The target is a bacterial host attachment protein.

Target sequence: MQKKLGIWIDTKHAILVYLFGDDTQVKIFDSDIVTRERIDGEKKSASRFGKQFLNDEKHKEERHAHQVKEFLQLIVSEISDCDTIVVFGPSGMKIQLEKELKAQHELMNKPIAVETTDKMTENQTVAWVKQYFAGHS

Starting nanobody, numbered sequentially along the chain: EVQLVESGGGVVQPGGSLRLSCVASRIDVSEYAVAWYRQTPGNQRDWLATIASNDRINYADSVKGRFTVSRDNAKNTVYLQMNSLRPEDTALYYCRDRQRKYWGQGTLVTVSS

All structures and effects on binding described here are computed, presumably reasonable estimates rather than measurements.

The first mutant changes serine 53 to leucine in CDR2 of the nanobody. Ser53 hydrogen-bonds to target Glu78 through both its backbone and its side chain. Predicted affinity decreases sharply, and the starting design is kept. No reliable binding mode emerges, perhaps because leucine puts a bulky, nonpolar group where a hydroxyl met the carboxylate.

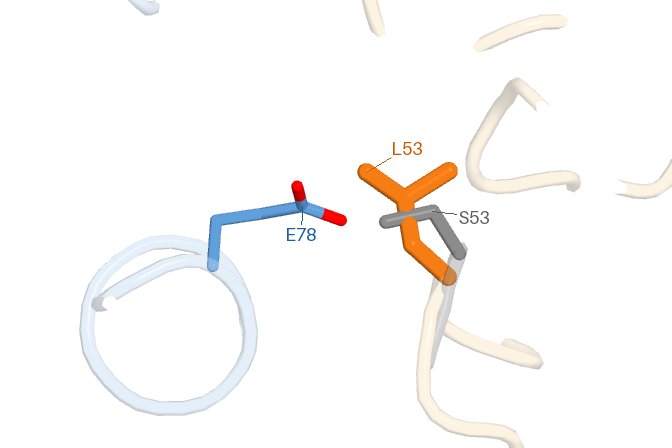
Serine 53 to leucine near target Glu78, overlaid on the earlier pose, with the old side chain gray, the new one orange and the target blue. The close-ups each come from a single predicted structure, whose polar contacts are dashed; the discussion ignores those that don't recur across predictions.

The next mutant combines alanine 33 to serine in CDR1 with serine 53 to aspartate, asparagine 58 to serine and tyrosine 59 to phenylalanine in CDR2. Ala33 grazes target Leu74 and Glu78, while Ser53, Asn58 and the Tyr59 backbone hydrogen-bond to target Glu78, Gln73 and Lys69, respectively. The combination is strongly disfavored by the calculation and cannot be placed with confidence. Repulsion between the new aspartate and Glu78 is one possible cause.

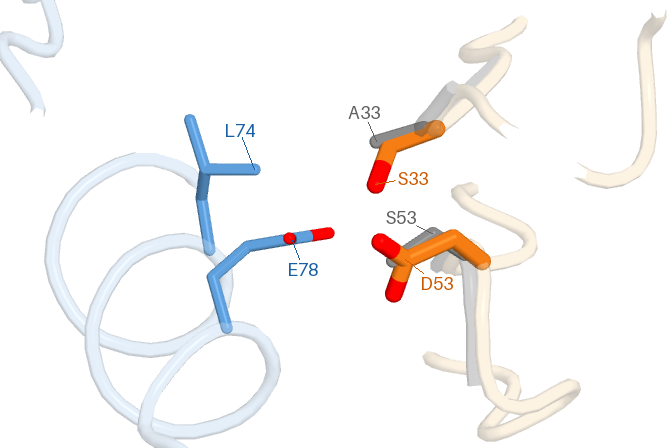
Serine 53 to aspartate and alanine 33 to serine, overlaid on the earlier pose, with target Leu74 and Glu78.

Alanine 52 to lysine and serine 53 to leucine in CDR2 are then tried with arginine 96 to lysine and arginine 98 to leucine in CDR3. Ala52 lightly contacts target Ser77 and Glu78, the partner of Ser53. Both arginines form salt bridges with target Asp32, and Arg98 also engages target Glu70, Leu74 and the Asp30 backbone. Computed binding goes down steeply, leaving no dependable pose. Removing positive charge from this acidic patch probably hurts, although Leu53 is already damaging alone.

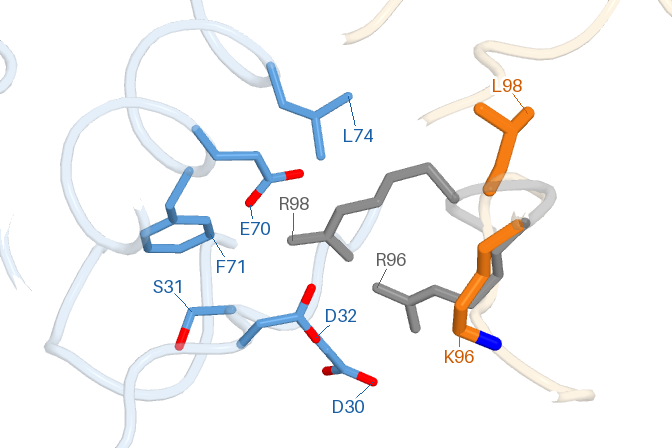
Arginine 98 to leucine and arginine 96 to lysine, overlaid on the earlier pose, with target Asp30, Asp32 and Glu70.

Another mutant carries serine 53 to threonine, asparagine 54 to aspartate, tyrosine 59 to histidine and, in CDR3, glutamine 99 to arginine. The original CDR2 residues hydrogen-bond to target Glu78, the Ser77 backbone and Lys69, respectively, and Gln99 brushes target Phe29. The modelled interface deteriorates greatly, and its geometry becomes uncertain. Threonine preserves the hydroxyl, so a negative Asp54 near Glu78 is a likelier cause, though no replacement is isolated.

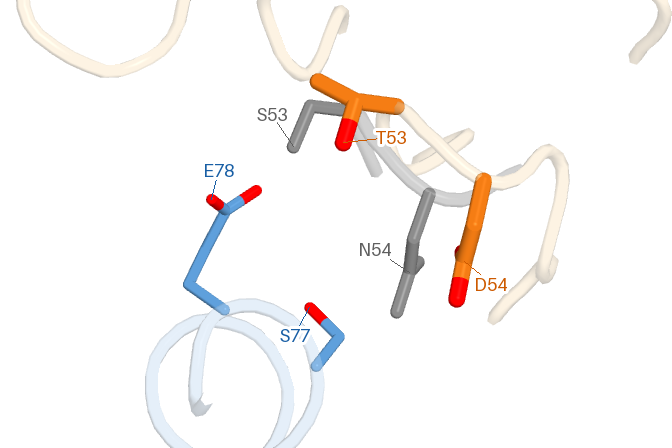
Serine 53 to threonine and asparagine 54 to aspartate, overlaid on the earlier pose, with target Ser77 and Glu78.

Pairing serine 53 to isoleucine with asparagine 54 to aspartate alters the neighbors that hydrogen-bond to target Glu78 and the Ser77 backbone. Predicted affinity decreases by a wide margin. The new contacts cannot be assigned, but the loop loses a hydroxyl and gains an acid, both plausibly poor matches for a glutamate.

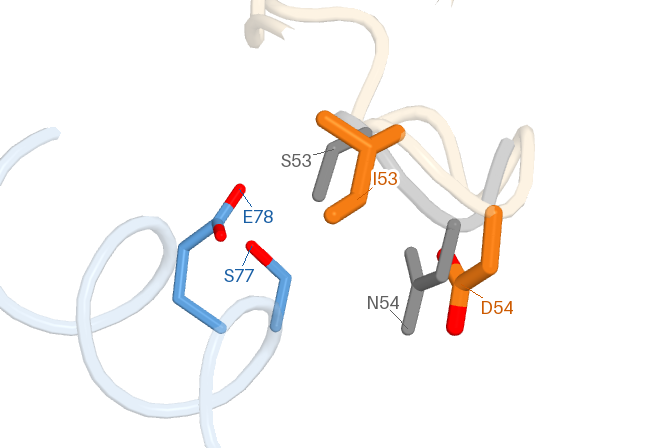
Serine 53 to isoleucine and asparagine 54 to aspartate, overlaid on the earlier pose, with target Ser77 and Glu78.

Serine 53 to tryptophan comes next, together with arginine 56 to aspartate, also in CDR2. Ser53 bonds to target Glu78, while Arg56 rests against target Ser77 and hydrogen-bonds to Gln104. The calculation heavily disfavors the pair and settles on no clear pose. The indole may crowd the loop, and the charge reversal may repel Glu78.

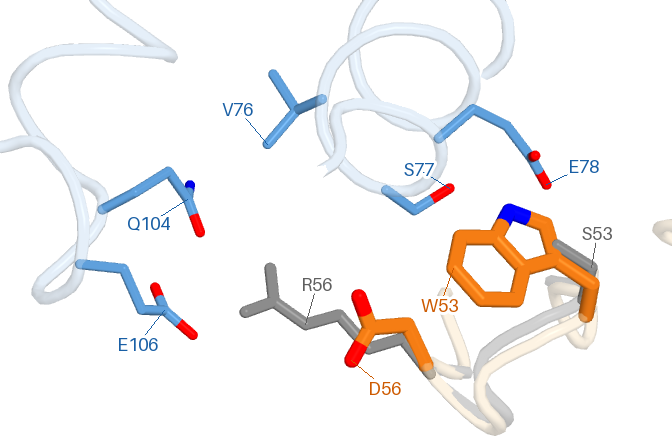
Serine 53 to tryptophan and arginine 56 to aspartate, overlaid on the earlier pose, with target Ser77, Glu78 and Gln104.

A mutant spanning CDR2 and CDR3 changes serine 53 to alanine, asparagine 58 to phenylalanine, arginine 98 to leucine and lysine 101 to tyrosine. Ser53 and Asn58 hydrogen-bond to target Glu78 and Gln73, Arg98 pairs with target Asp32 and Glu70, and Lys101 with target Asp30. Computed binding goes far down. No trustworthy complex results, presumably because so much polar and charged pairing is removed at once.

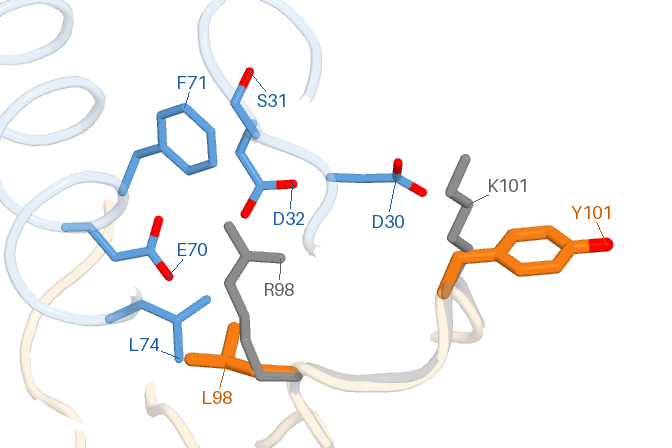
Arginine 98 to leucine and lysine 101 to tyrosine, overlaid on the earlier pose, with target Asp30, Asp32 and Glu70.

Asparagine 54 to glycine is combined with arginine 98 to threonine. Asn54 bonds to the target Ser77 backbone, and Arg98 reaches target Asp30, Asp32, Glu70 and Leu74. The modelled interface deteriorates severely, with no well-defined arrangement. Threonine is probably too short, and lacks the charge, to stand in for arginine, while glycine may loosen CDR2.

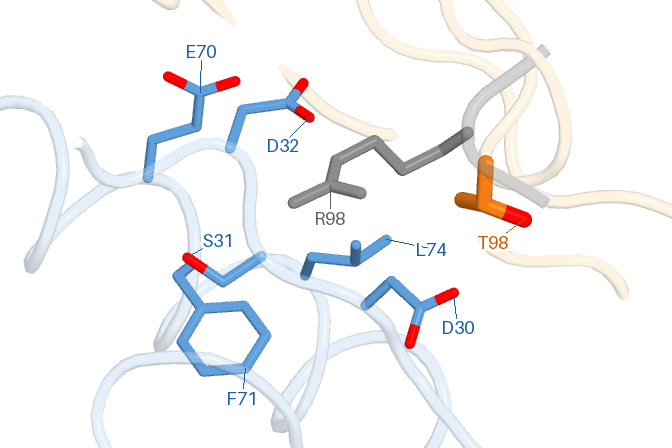
Arginine 98 to threonine, with target Asp30, Asp32, Glu70 and Leu74.

The following mutant changes alanine 52 to serine and asparagine 54 to leucine. Ala52 only skims target Ser77 and Glu78, and Asn54 hydrogen-bonds to the Ser77 backbone. Predicted affinity increases, making this the best design so far, and both replacements are carried forward. Ser52 now bonds to that backbone and sits against Ser77 and Glu78, while Leu54 lies against target Glu78 and Ser80. Serine appears to take over the polar role as leucine adds packing. Binder Arg56 trades its bond to target Gln104 for one to the Ile79 backbone, and binder Gln44 and Tyr59 lose their respective packing and hydrogen bond with target Val34 and Lys69.

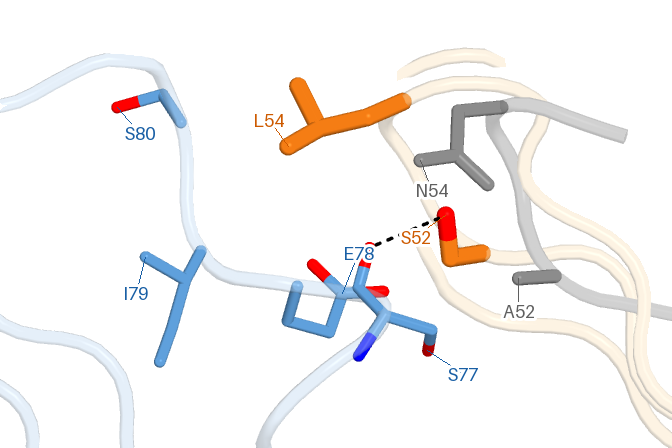
Asparagine 54 to leucine and alanine 52 to serine, with target Ser77, Glu78, Ile79 and Ser80.

On this background, threonine 50 to leucine and leucine 54 to proline are made in CDR2. Thr50 has marginal contact with target Glu70 and Leu74, and Leu54 leans on target Glu78 and Ser80. The mutant is strongly disfavored by the calculation. Leu50 fits against target Gln73 and Leu74, and binder Trp47, Asn58 and Arg98 gain contacts, but Pro54 merely grazes target Ser77. Lost packing at position 54, or strain from proline, may outweigh those gains.

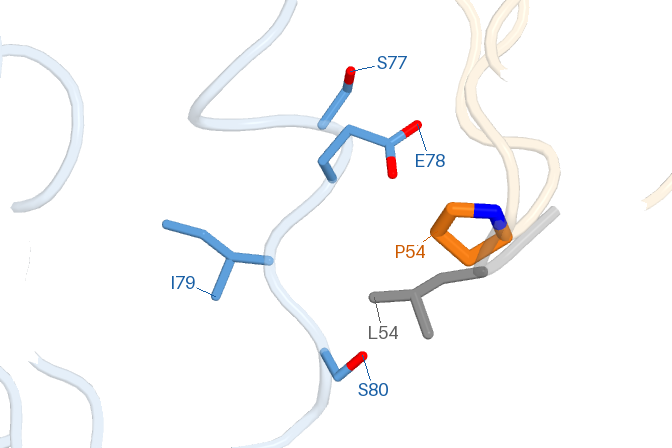
Leucine 54 to proline, with target Ser77, Glu78, Ile79 and Ser80.

Serine 53 to glycine with leucine 54 to phenylalanine affects the hydrogen bonding to target Glu78 and the packing against Glu78 and Ser80. A large decrease in predicted affinity follows, and the binding mode is unresolved. Glycine has no hydroxyl to offer, and the rigid aromatic ring may fit less well than leucine.

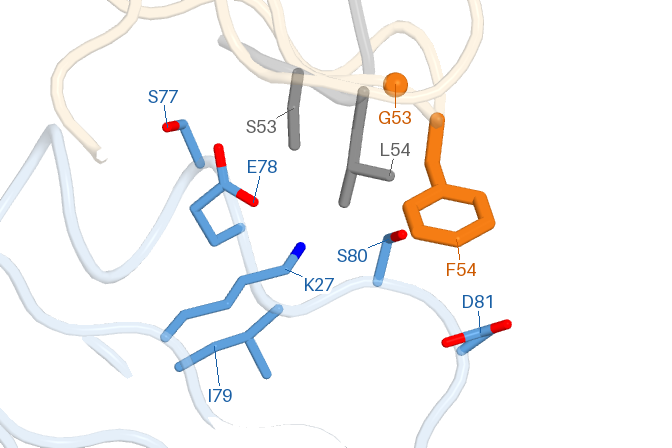
Leucine 54 to phenylalanine and serine 53 to glycine, with target Lys27, Glu78 and Ser80.

A single replacement, glutamine 99 to asparagine, shortens a CDR3 side chain that now rests on target Phe29. Computed binding goes up, and Asn99 joins the best design so far. It makes only glancing contact with target Ile28, Phe29 and Asp30, and binder Lys101 no longer packs against Asp30. These contacts do not explain the gain.

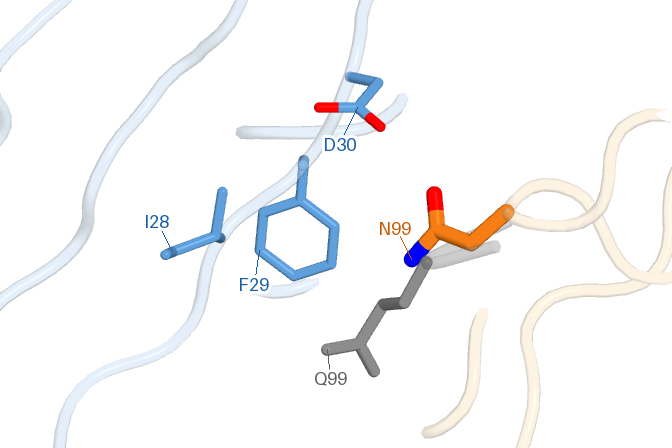
Glutamine 99 to asparagine, with target Ile28, Phe29 and Asp30.

Arginine 56 to histidine is also tested alone. Arg56 lies against target Ser77 and hydrogen-bonds to the backbone at Ser77 and Ile79. The modelled interface deteriorates substantially. His56 keeps the Ser77 contacts but loses the bond to Ile79, suggesting that the reach of arginine, and possibly its charge, matters here.

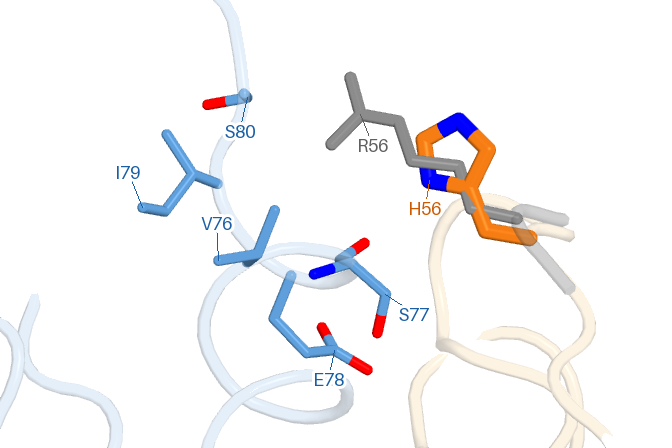
Arginine 56 to histidine, with target Ser77, Glu78 and Ile79.

In the next mutant, asparagine 58 to aspartate accompanies arginine 98 to serine. Asn58 touches target Gln73 and bonds to its backbone, while Arg98 holds target Asp30, Asp32, Glu70 and Leu74. Predicted affinity decreases greatly, and no convincing pose is found. Both replacements make the binder more negative, which likely suits this acidic surface poorly.

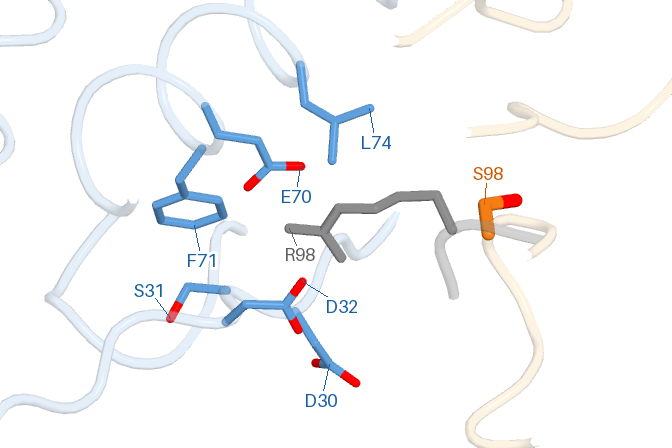
Arginine 98 to serine, overlaid on the earlier pose, with target Asp30, Asp32, Glu70 and Leu74.

Serine 52 to asparagine and asparagine 58 to threonine exchange polar residues that hydrogen-bond to the target backbone at Ser77 and Gln73, respectively. The calculation disfavors this mutant by a large margin and leaves its placement in doubt. Asparagine may be too big for the space Ser52 occupies, but its effect cannot be separated from that of Thr58.

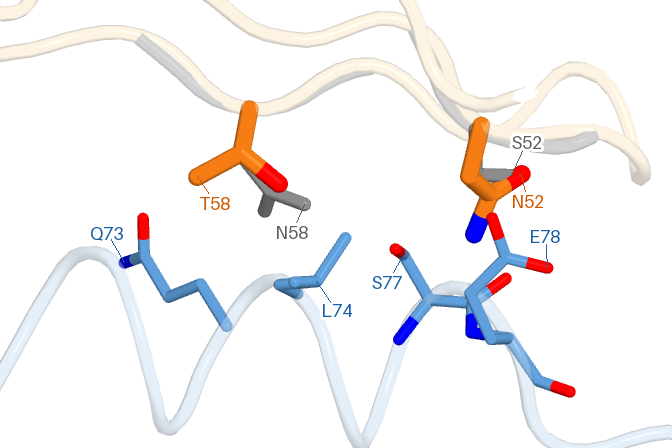
Serine 52 to asparagine and asparagine 58 to threonine, overlaid on the earlier pose, with target Gln73, Ser77 and Glu78.

Another combination comprises serine 53 to glycine, leucine 54 to arginine, arginine 56 to glycine and arginine 96 to serine. The original CDR2 residues cover the target from Ser77 to Ser80, and Arg96 forms a salt bridge with target Asp32. Computed binding goes down drastically, with no reliable complex. Stripping side chains from both loops probably removes too much of their grip.

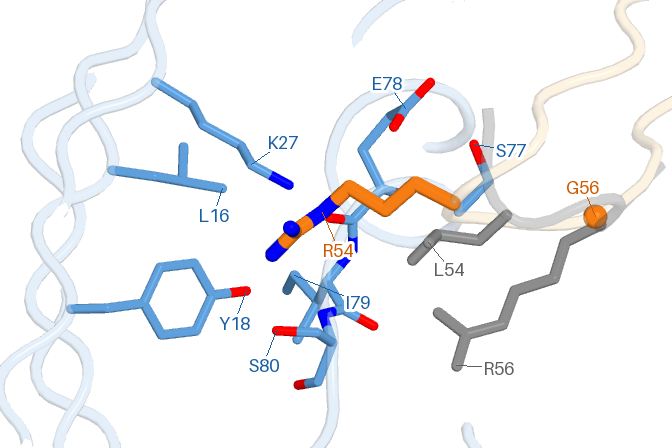
Leucine 54 to arginine and arginine 56 to glycine, overlaid on the earlier pose, with target Ser77, Glu78, Ile79 and Ser80.

Valine 34 to isoleucine in CDR1 is tried with serine 53 to threonine, asparagine 58 to leucine and lysine 101 to glycine. Binder Val34 and Lys101 have no persistent target contact at this stage, while Ser53 and Asn58 bond to target Glu78 and the Gln73 backbone. The modelled interface improves, and all the replacements are kept. Thr53 retains the bonds to Glu78, packs against it and adds a hydrogen bond to target Lys27. Leu58 lies across target Gln73 and Ser77, Ile34 has no lasting contact, and Gly101 scarcely reaches target Asp30. Binder Tyr37 gains packing with target Asp32 and binder Arg98 a backbone-to-backbone bond with Asp30, while binder Asp61 loses its salt bridge to target Lys69. Added packing around a preserved hydroxyl may explain the gain, but no replacement can be credited alone, and Thr53 also appears in an earlier, disfavored mutant.

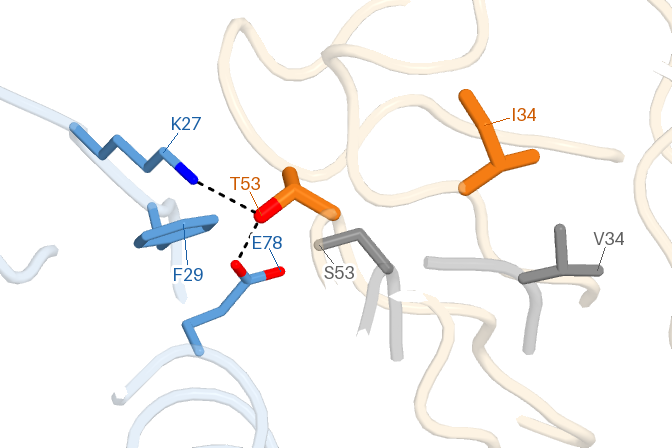
Serine 53 to threonine and valine 34 to isoleucine, with target Lys27, Phe29 and Glu78.

This mutant is the best design overall, with predicted affinity far above that of the start. It carries Ile34, Ser52, Thr53, Leu54, Leu58, Asn99 and Gly101, and its interface is modelled with confidence.

Final sequence: EVQLVESGGGVVQPGGSLRLSCVASRIDVSEYAIAWYRQTPGNQRDWLATISTLDRILYADSVKGRFTVSRDNAKNTVYLQMNSLRPEDTALYYCRDRNRGYWGQGTLVTVSS

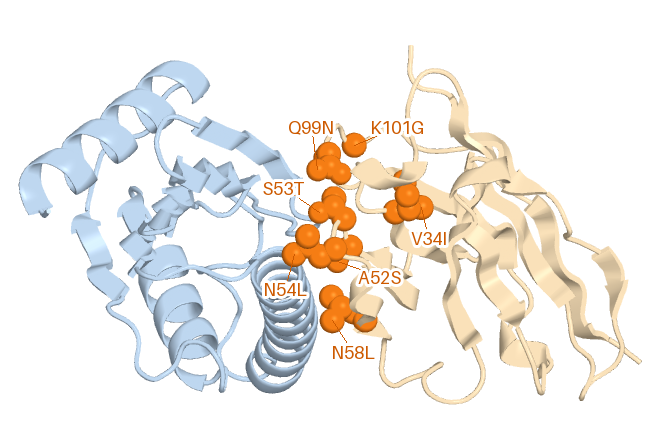
The whole final complex, with the target pale blue, the binder pale orange and side chains that differ from the start as orange spheres.

The predictions favor a binder that holds the target's Ser77 to Ser80 segment with CDR2 and its acidic Asp30, Asp32 and Glu70 patch with CDR3. In CDR2, they favor a small hydrogen-bonding residue at 52, a hydroxyl at 53 for target Glu78, leucines at 54 and 58 for packing, and an arginine at 56 long enough to reach the target Ile79 backbone. In CDR3, Arg96 and Arg98 supply the salt bridges, and in the final model Asn99 bonds to the target Ile28 backbone and rests on Phe29. The binder's framework residues Tyr37, Gln44, Asp46 and Trp47, never varied, add contacts with target Asp32, Arg63 and Glu70.

The predictions disfavor every mutant that removes the hydroxyl at 53, replaces Arg96 or Arg98, shortens Arg56 or introduces aspartate into CDR2. Among these, only Leu53 and His56 are tested alone, so the other cautions rest on combined replacements.